Minibinder mutants against the hemoglobin-like protein of Corynebacterium callunae

Target: MTVPENFYDAVGGEETFSLIVHRFYEQVRTDDILGPMYPPDDWEGAEQRLKMFLAQYWGGPSDYSEQRGHPRLRMRHAHFPIGVTAAQRWLELMDKAMQDVDITPEQHEAIWDHMLRVADMLINSNPDPHEKR

Starting binder: EIYLTERSKNLLREVARELRRYIEAKGEEVSFYGLEERNPFDWTEEEIKDLYEALEKYGDEVLDPTTKMIAENLLYALLYKKEGYDLI

The two are predicted to dock like this:
Amino acid sequence: MTVPENFYDAVGGEETFSLIVHRFYEQVRTDDILGPMYPPDDWEGAEQRLKMFLAQYWGGPSDYSEQRGHPRLRMRHAHFPIGVTAAQRWLELMDKAMQDVDITPEQHEAIWDHMLRVADMLINSNPDPHEKR
Amino acid sequence: EIYLTERSKNLLREVARELRRYIEAKGEEVSFYGLEERNPFDWTEEEIKDLYEALEKYGDEVLDPTTKMIAENLLYALLYKKEGYDLI
């Protein structure tokens, strides 16, 4: 039995992040706020981008930076109106996607805290374009 | 036009404060004095560039990784505007 070298391996590596990201996008595709933000042919791309971003952030493969360069997330999202309502929906669906994943409460909290802070950073619109949805 | 949440603006001011304090403790000169007392939208281009350089040089020693990444993204957005083309 080997001890994992980093957080990515410790939480289950690709299997864990693939599960979370897949569950997340299954919900997003039919969400009335988030779904329309994506072109209909971008779902596989969206899943791969989020998976690669999270994997690299937590110490896994560096595929994200190798394919996309430095993660300029704020600039990449500049065309998409992201207000508080969209960010809250994103977090709601992500919370559901992370339920019953085989990780410790401490590992869950670490991943969740990162998600919260990134979602807030991506808010780029006021007044909220989706208020009262 | 660029919008930042209050949490993002506060994060940028705190990053400026922590990097300034770290650099001063090393006995080095800082070119972004007083940023933590001002609205980030009022920072000059030169001040933002100097803060970004300090963030890249010292950020790992001063800040947690998520804060460093967020600060990098926000400062870059304040300096350069580019058309967005996909979600994460």

Every structure and outcome here reflects a computed view of the interface, not a laboratory measurement.

1. K81E and L87P. Binder Lys81 grazed target Met75, while Leu87, in the binder's tail, lay against target Met37, Tyr38, His77 and Phe80. The pair was predicted to be affinity-neutral, and the starting design remained the incumbent. Neither new residue held a contact and the binder shifted, bringing its Tyr80 onto target Met75. Leu87's contacts appeared dispensable.

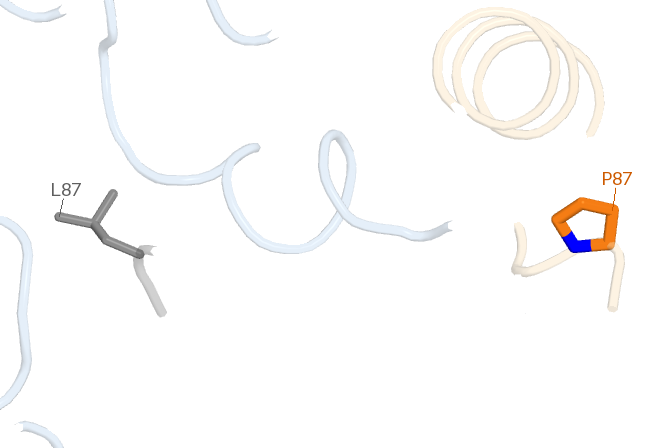
L87P, with the old binder overlaid on the new pose and no target residue in range; close-ups show old side chains gray, new ones orange and target residues blue. Dashes in these pictures mark polar contacts in a single prediction; a bond that most other predictions lack is treated as absent in the text.

2. Y3Q and L87M. Binder Tyr3 rested along target Ile123 to Asn126, its backbone hydrogen-bonded to target Arg74; Leu87 sat as before. The mutant was expected to bind far less avidly than the incumbent. No reliable pose emerged. Since Leu87 had seemed dispensable, losing the aromatic ring was the likelier cause.

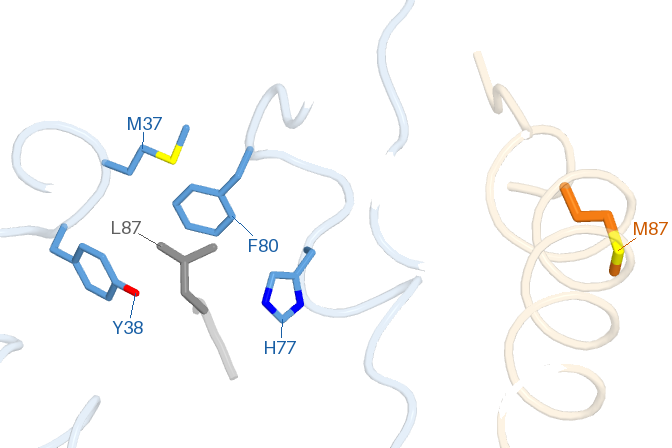
L87M overlaid on the earlier pose, beside target Met37, Tyr38, His77 and Phe80.

3. I2M and D86K. Binder Ile2 brushed target Arg74, and Asp86 formed salt bridges with target Arg49 and Arg68. What this variant did to predicted binding was reduce it sharply. It could not be placed with confidence. Lysine may have been repelled by the arginines, though neither change was tested alone.

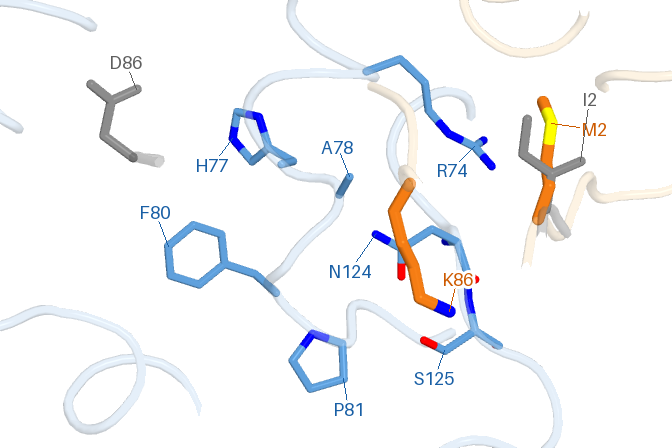
D86K and I2M overlaid on the earlier pose, near target Arg74, His77, Phe80 and Asn124.

4. T67G and G84Q. Binder Thr67 hydrogen-bonded to target Arg117, and Gly84 skimmed target Met75, Arg76, Ala78 and His79. Relative to the incumbent, predicted binding deteriorated. Gly67 had no hydroxyl to offer Arg117, Gln84 found no partner, and the binder's tail lost its bonds to target Arg76 and Arg49. Either change could have been responsible.

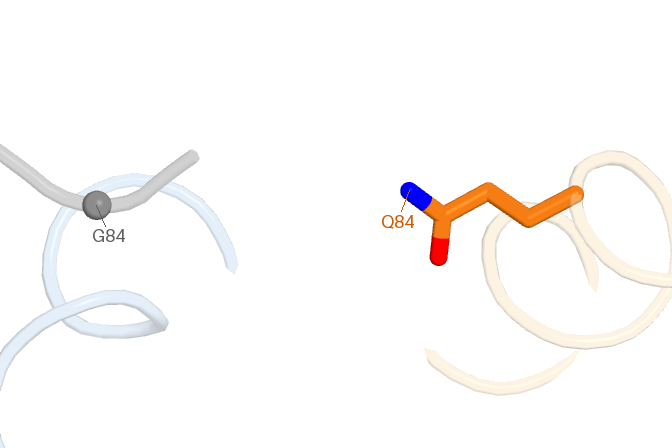
G84Q, with the old binder overlaid on the new pose and no target residue in range.

5. N73D and A77E. In the binder's third helix, Asn73 hydrogen-bonded to the backbone of target Pro71, Leu73 and Arg74, and Ala77 touched target Met75. The pair was predicted to be strongly affinity-enhancing, and the mutant became the incumbent. Asp73 kept the bonds to Leu73 and Arg74, while Glu77 added a salt bridge to Arg74. Carboxylates plausibly suited this stretch of backbone NH groups and arginines, but their separate shares were unknown.

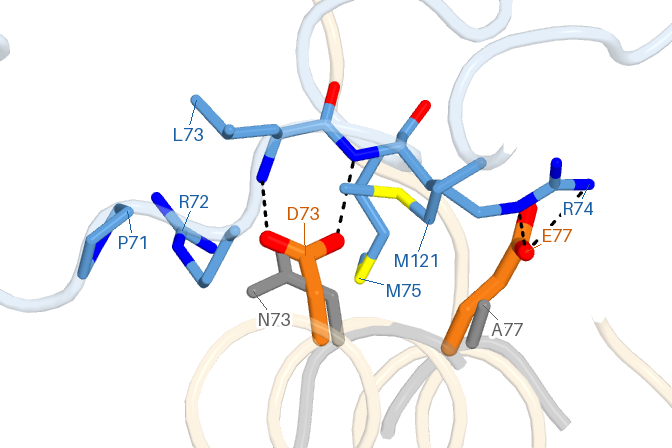
N73D and A77E against target Pro71 to Met75 and Met121.

6. Y3G and K81M. Binder Tyr3 covered target Ile123 to Asn126, whereas Lys81 now had no lasting contact. The mutant was expected to bind much less avidly than the incumbent. Gly3 made only backbone hydrogen bonds, Met81 stayed clear of the target, and the binder moved, parting its Thr5 from target Asp120. The ring had probably anchored this loop.

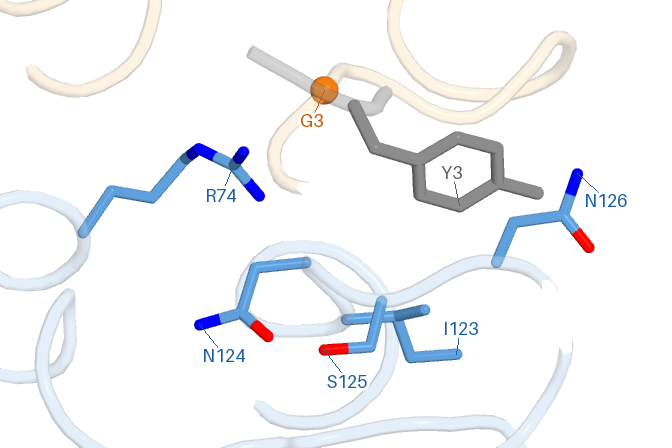
Y3G beside target Arg74 and Ile123 to Asn126.

7. P65M and I70F. In the third helix, binder Pro65 leaned on target Tyr57, and Ile70 on target Arg117 and Met121. The modelled effect on binding was a large reduction. Met65 reached target Phe53, Gln56 and Tyr64, and Phe70 reached Leu122, but the pose changed and binder Tyr3 and Thr5 lost hydrogen bonds. The extra bulk seemed to displace the binder.

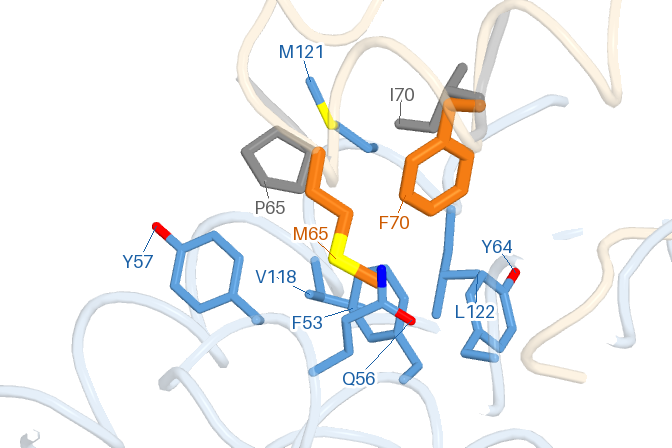
I70F and P65M, with the old binder overlaid on the new pose, near target Phe53, Tyr57, Met121 and Leu122.

8. E77K and K81A. Binder Glu77 was salt-bridged to target Arg74, and Lys81 had no steady partner. Predicted binding fell far below the incumbent's. No dependable pose was found. Positive charge facing Arg74 was the most plausible reason.

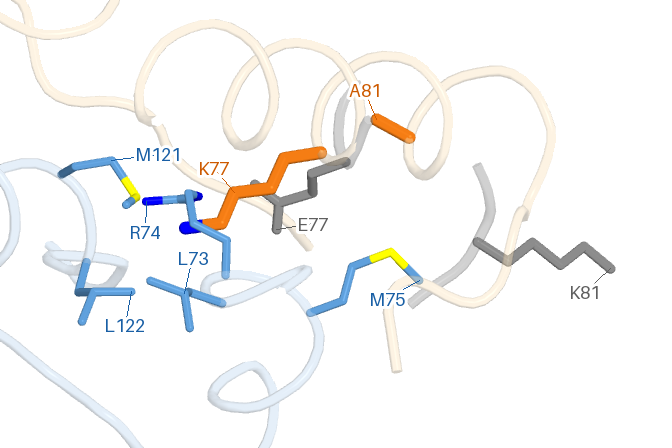
E77K and K81A overlaid on the earlier pose, near target Leu73, Arg74 and Met75.

9. R7M and Y85G. Arg7, in the binder's first helix, formed a salt bridge with target Asp120, while Tyr85 no longer held the target. The pair was predicted to be affinity-enhancing and was carried forward in the new incumbent. Met7 still lay against Asp120, without the salt bridge, and Gly85 made no stable contact. The contacts did not explain the gain.

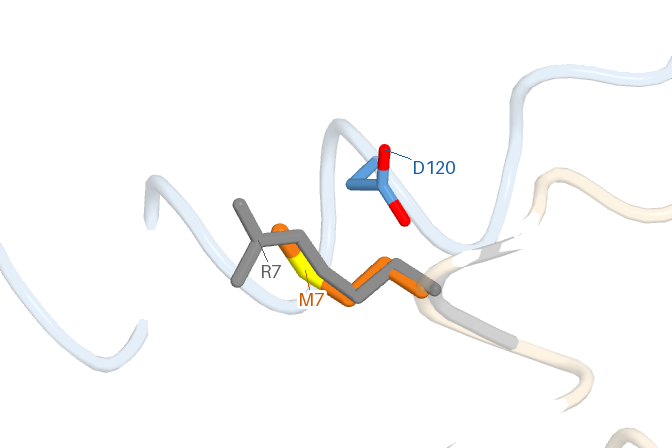
R7M beside target Asp120.

10. T66Y and T67I. Binder Thr66 hydrogen-bonded to target Tyr57 and His114, and Thr67 to target Arg117. The mutant was expected to bind far less avidly than the incumbent. Both positions lost their hydrogen bonds, the binder shifted, and its Asp64 let go of Arg117. This polar cluster probably needed small side chains able to hydrogen-bond.

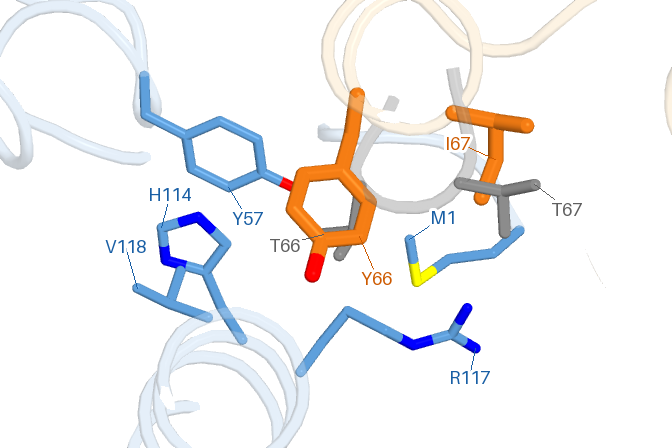
T66Y and T67I near target Tyr57, His114 and Arg117.

11. E61K and D64N. Binder Glu61 had no regular contact, and Asp64 was salt-bridged to target Arg117. What the variant did to predicted binding was essentially nothing, so the incumbent stayed. Lys61 remained free, and Asn64 hydrogen-bonded to Arg117, apparently making the charge unnecessary.

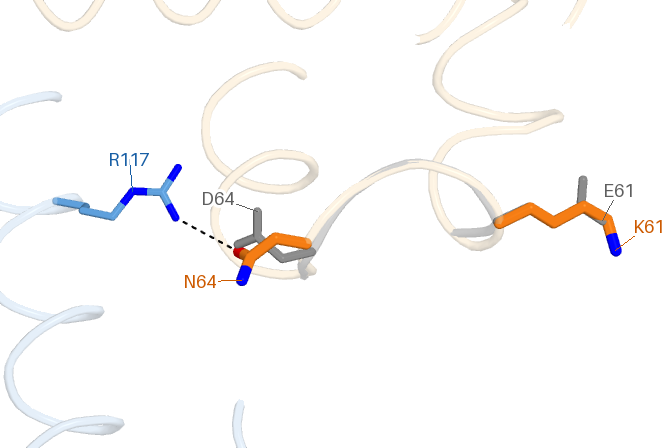
D64N and E61K, with target Arg117.

12. P65A and E77Q. Binder Pro65 lightly touched target Met1, Thr2 and Tyr57, and Glu77 paired with target Arg74. Relative to the incumbent, predicted binding persisted about unchanged, and neither change was kept. Ala65 settled on Tyr57, and Gln77 hydrogen-bonded to Arg74 while still touching target Met75. A neutral acceptor seemed sufficient here, hinting that Asp73 mattered in the earlier gain.

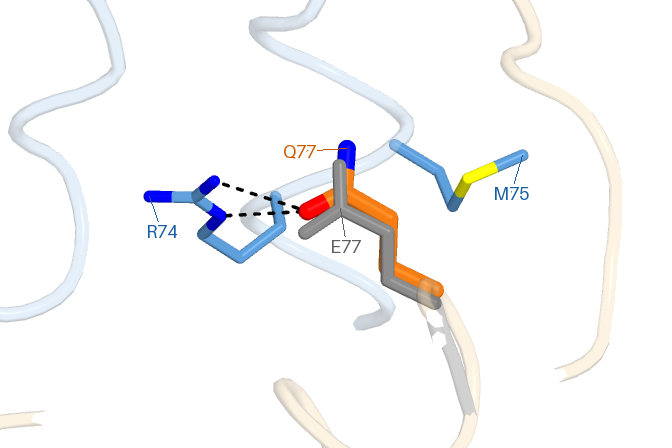
E77Q beside target Arg74 and Met75.

13. T66S and L74A. Binder Thr66 sat among target Tyr57, His114 and Arg117, and Leu74 rested on target Met121. The pair was predicted to be strongly affinity-reducing. Ser66 kept only Tyr57, Ala74 no longer reached Met121, and binder Met69 lifted off Tyr57 and His114. Both changes removed nonpolar bulk, probably loosening the helix's fit.

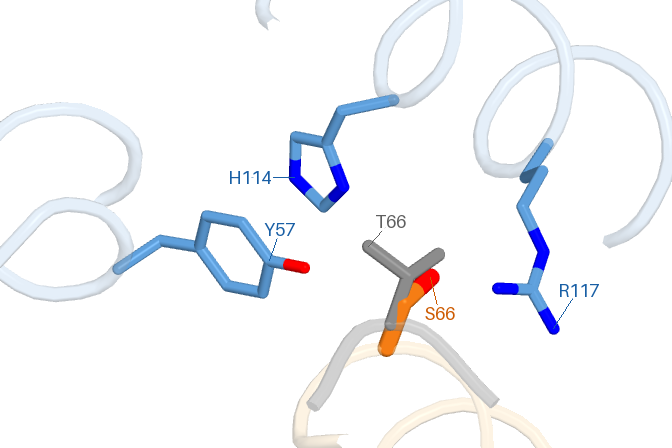
T66S near target Tyr57, His114 and Arg117.

14. Y3F and T66E. Binder Tyr3 lay along target Ile123 to Asn126, and Thr66 bridged target Tyr57 and His114. The mutant was expected to bind much less avidly than the incumbent. Phe3 reproduced tyrosine's contacts. Glu66 still bonded to His114 and gained a salt bridge to target Arg117, but lost the hydrogen bonds to Tyr57, making it the likelier cause.

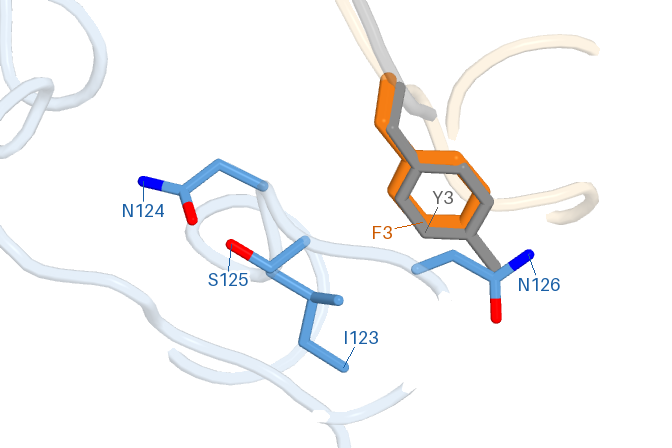
Y3F against target Ile123 to Asn126.

15. I70V and Y76M. Binder Ile70 touched target Arg117 and Met121, and Tyr76 lay across target Arg72 and Met75. The modelled effect was to reduce binding. Val70 retained only Met121, and Met76 exchanged Met75 for target His70. Each smaller side chain may have covered the target less well.

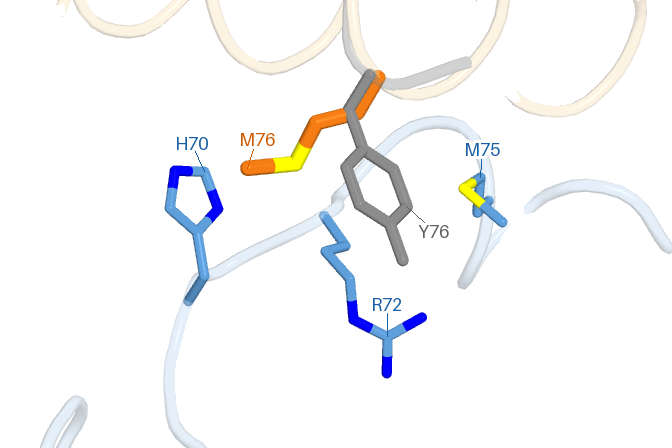
Y76M near target His70, Arg72 and Met75.

16. T5M and Y80V. Binder Thr5 hydrogen-bonded to target Asp120 and touched Ile123, while Tyr80 rested on target Met75. Predicted binding deteriorated greatly against the incumbent. Met5 kept only Ile123, Val80 scarcely reached Met75, and binder Thr66 lost its bond to target His114. The missing hydroxyl, the missing ring or both could have accounted for it.

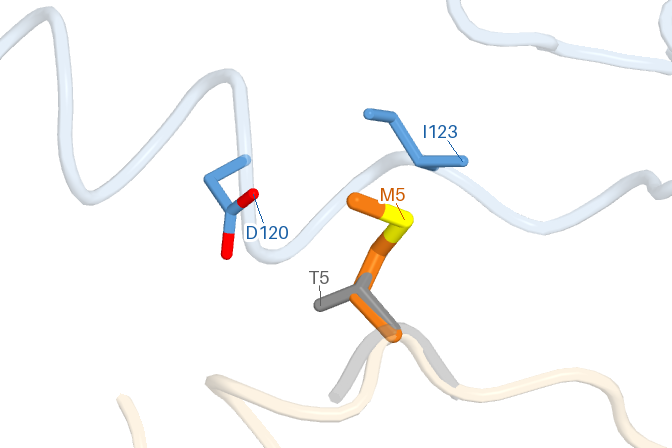
T5M near target Asp120 and Ile123.

17. Y3W and M69L. Binder Tyr3 covered target Ile123 to Asn126, and Met69 nestled against target Phe53, Tyr57 and His114. The pair was predicted to be affinity-neutral and was not adopted. Trp3 preserved tyrosine's contacts, and Leu69 kept Phe53 and Tyr57. An aromatic ring at 3 and a hydrophobic side chain at 69 seemed to be enough.

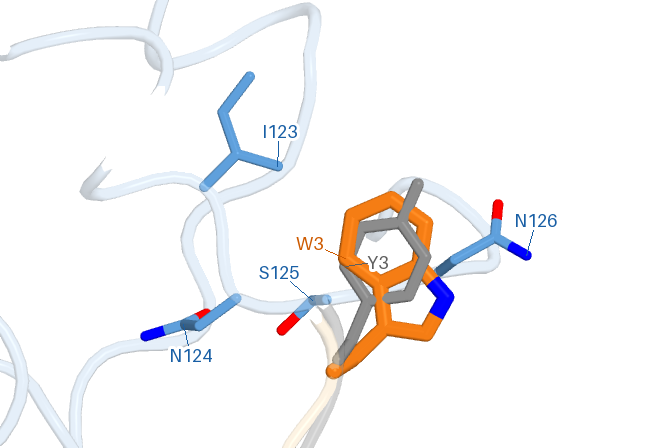
Y3W against target Ile123 to Asn126.

18. S31K and M69F. Binder Ser31 had no consistent contact, and Met69 occupied the site by target Phe53, Tyr57 and His114. The mutant was expected to bind about as well as the incumbent, which remained. Lys31 found no partner, while Phe69 left His114 and added target Pro71, Leu73 and Val118. The site apparently had room for a ring without rewarding it.

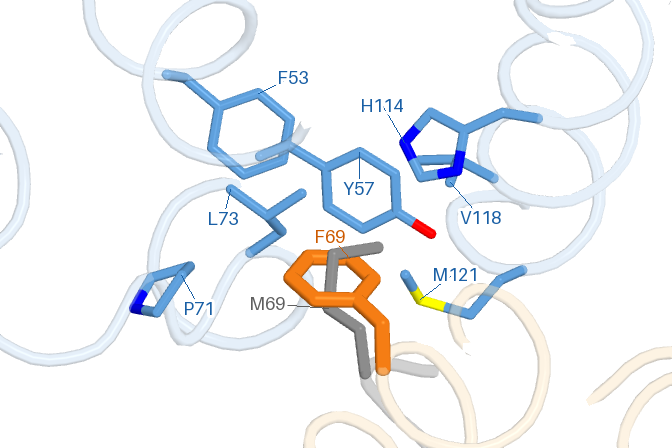
M69F among target Phe53, Tyr57, Pro71, Leu73, His114, Val118 and Met121.

19. L11T and D64N. Binder Leu11 grazed target Arg117, with which Asp64 formed a salt bridge. The variant did essentially nothing to predicted binding, and the incumbent stood. Thr11 and Asn64 both only brushed Arg117, again suggesting that this salt bridge was expendable.

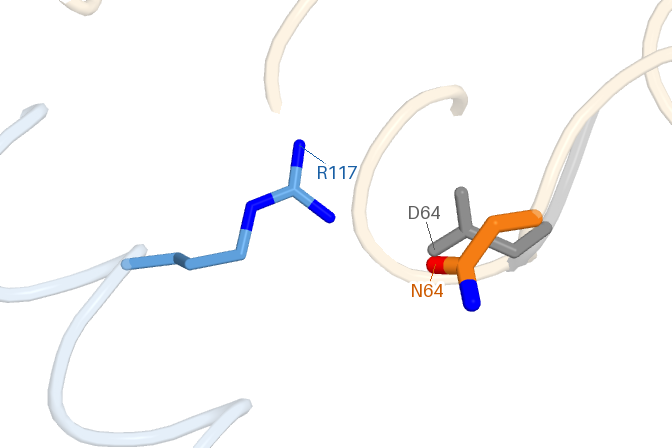
D64N beside target Arg117.

The best design was mutant 9, carrying R7M, N73D, A77E and Y85G. It had a confidently modelled interface and was predicted to bind far better than the starting design.

Final binder: EIYLTEMSKNLLREVARELRRYIEAKGEEVSFYGLEERNPFDWTEEEIKDLYEALEKYGDEVLDPTTKMIAEDLLYELLYKKEGGDLI

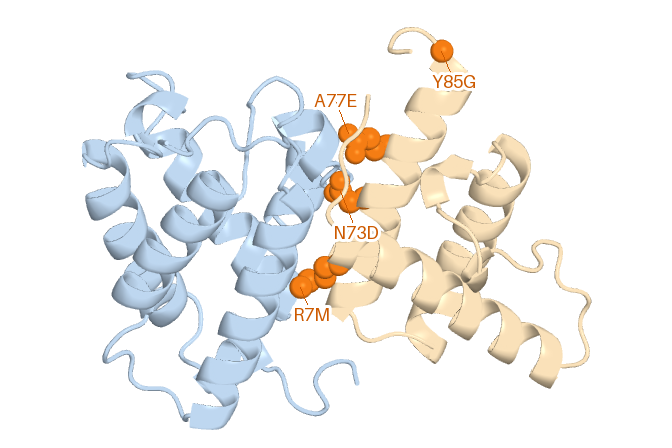
The final complex, with the target pale blue, the binder pale orange and side chains that differ from the start as orange spheres.

The predictions favored an interface carried by the binder's third helix and N-terminal loop, although the changes came in pairs, so each position's role was inferred. In the helix, they favored Thr66 and Thr67 for hydrogen bonds to target Tyr57, His114 and Arg117, and Met, Leu or Phe at 69 against target Phe53 and Tyr57. Ile70 and Leu74 suited target Met121, Asp73 suited the backbone of target Leu73 and Arg74, and Glu or Gln at 77 suited the Arg74 side chain. Tyr76 and Tyr80 covered target Met75.

In the loop, the predictions favored Tyr or Trp at 3 along target Ile123 to Asn126, and Thr5 facing target Asp120. The binder's salt bridges at 7 and 64 appeared unnecessary. They disfavored removing the ring at 3, replacing Thr66, enlarging 65 and 70 together, trimming the side chains over target Met121 and Met75, and placing lysine at 77 or 86, opposite the target's arginines.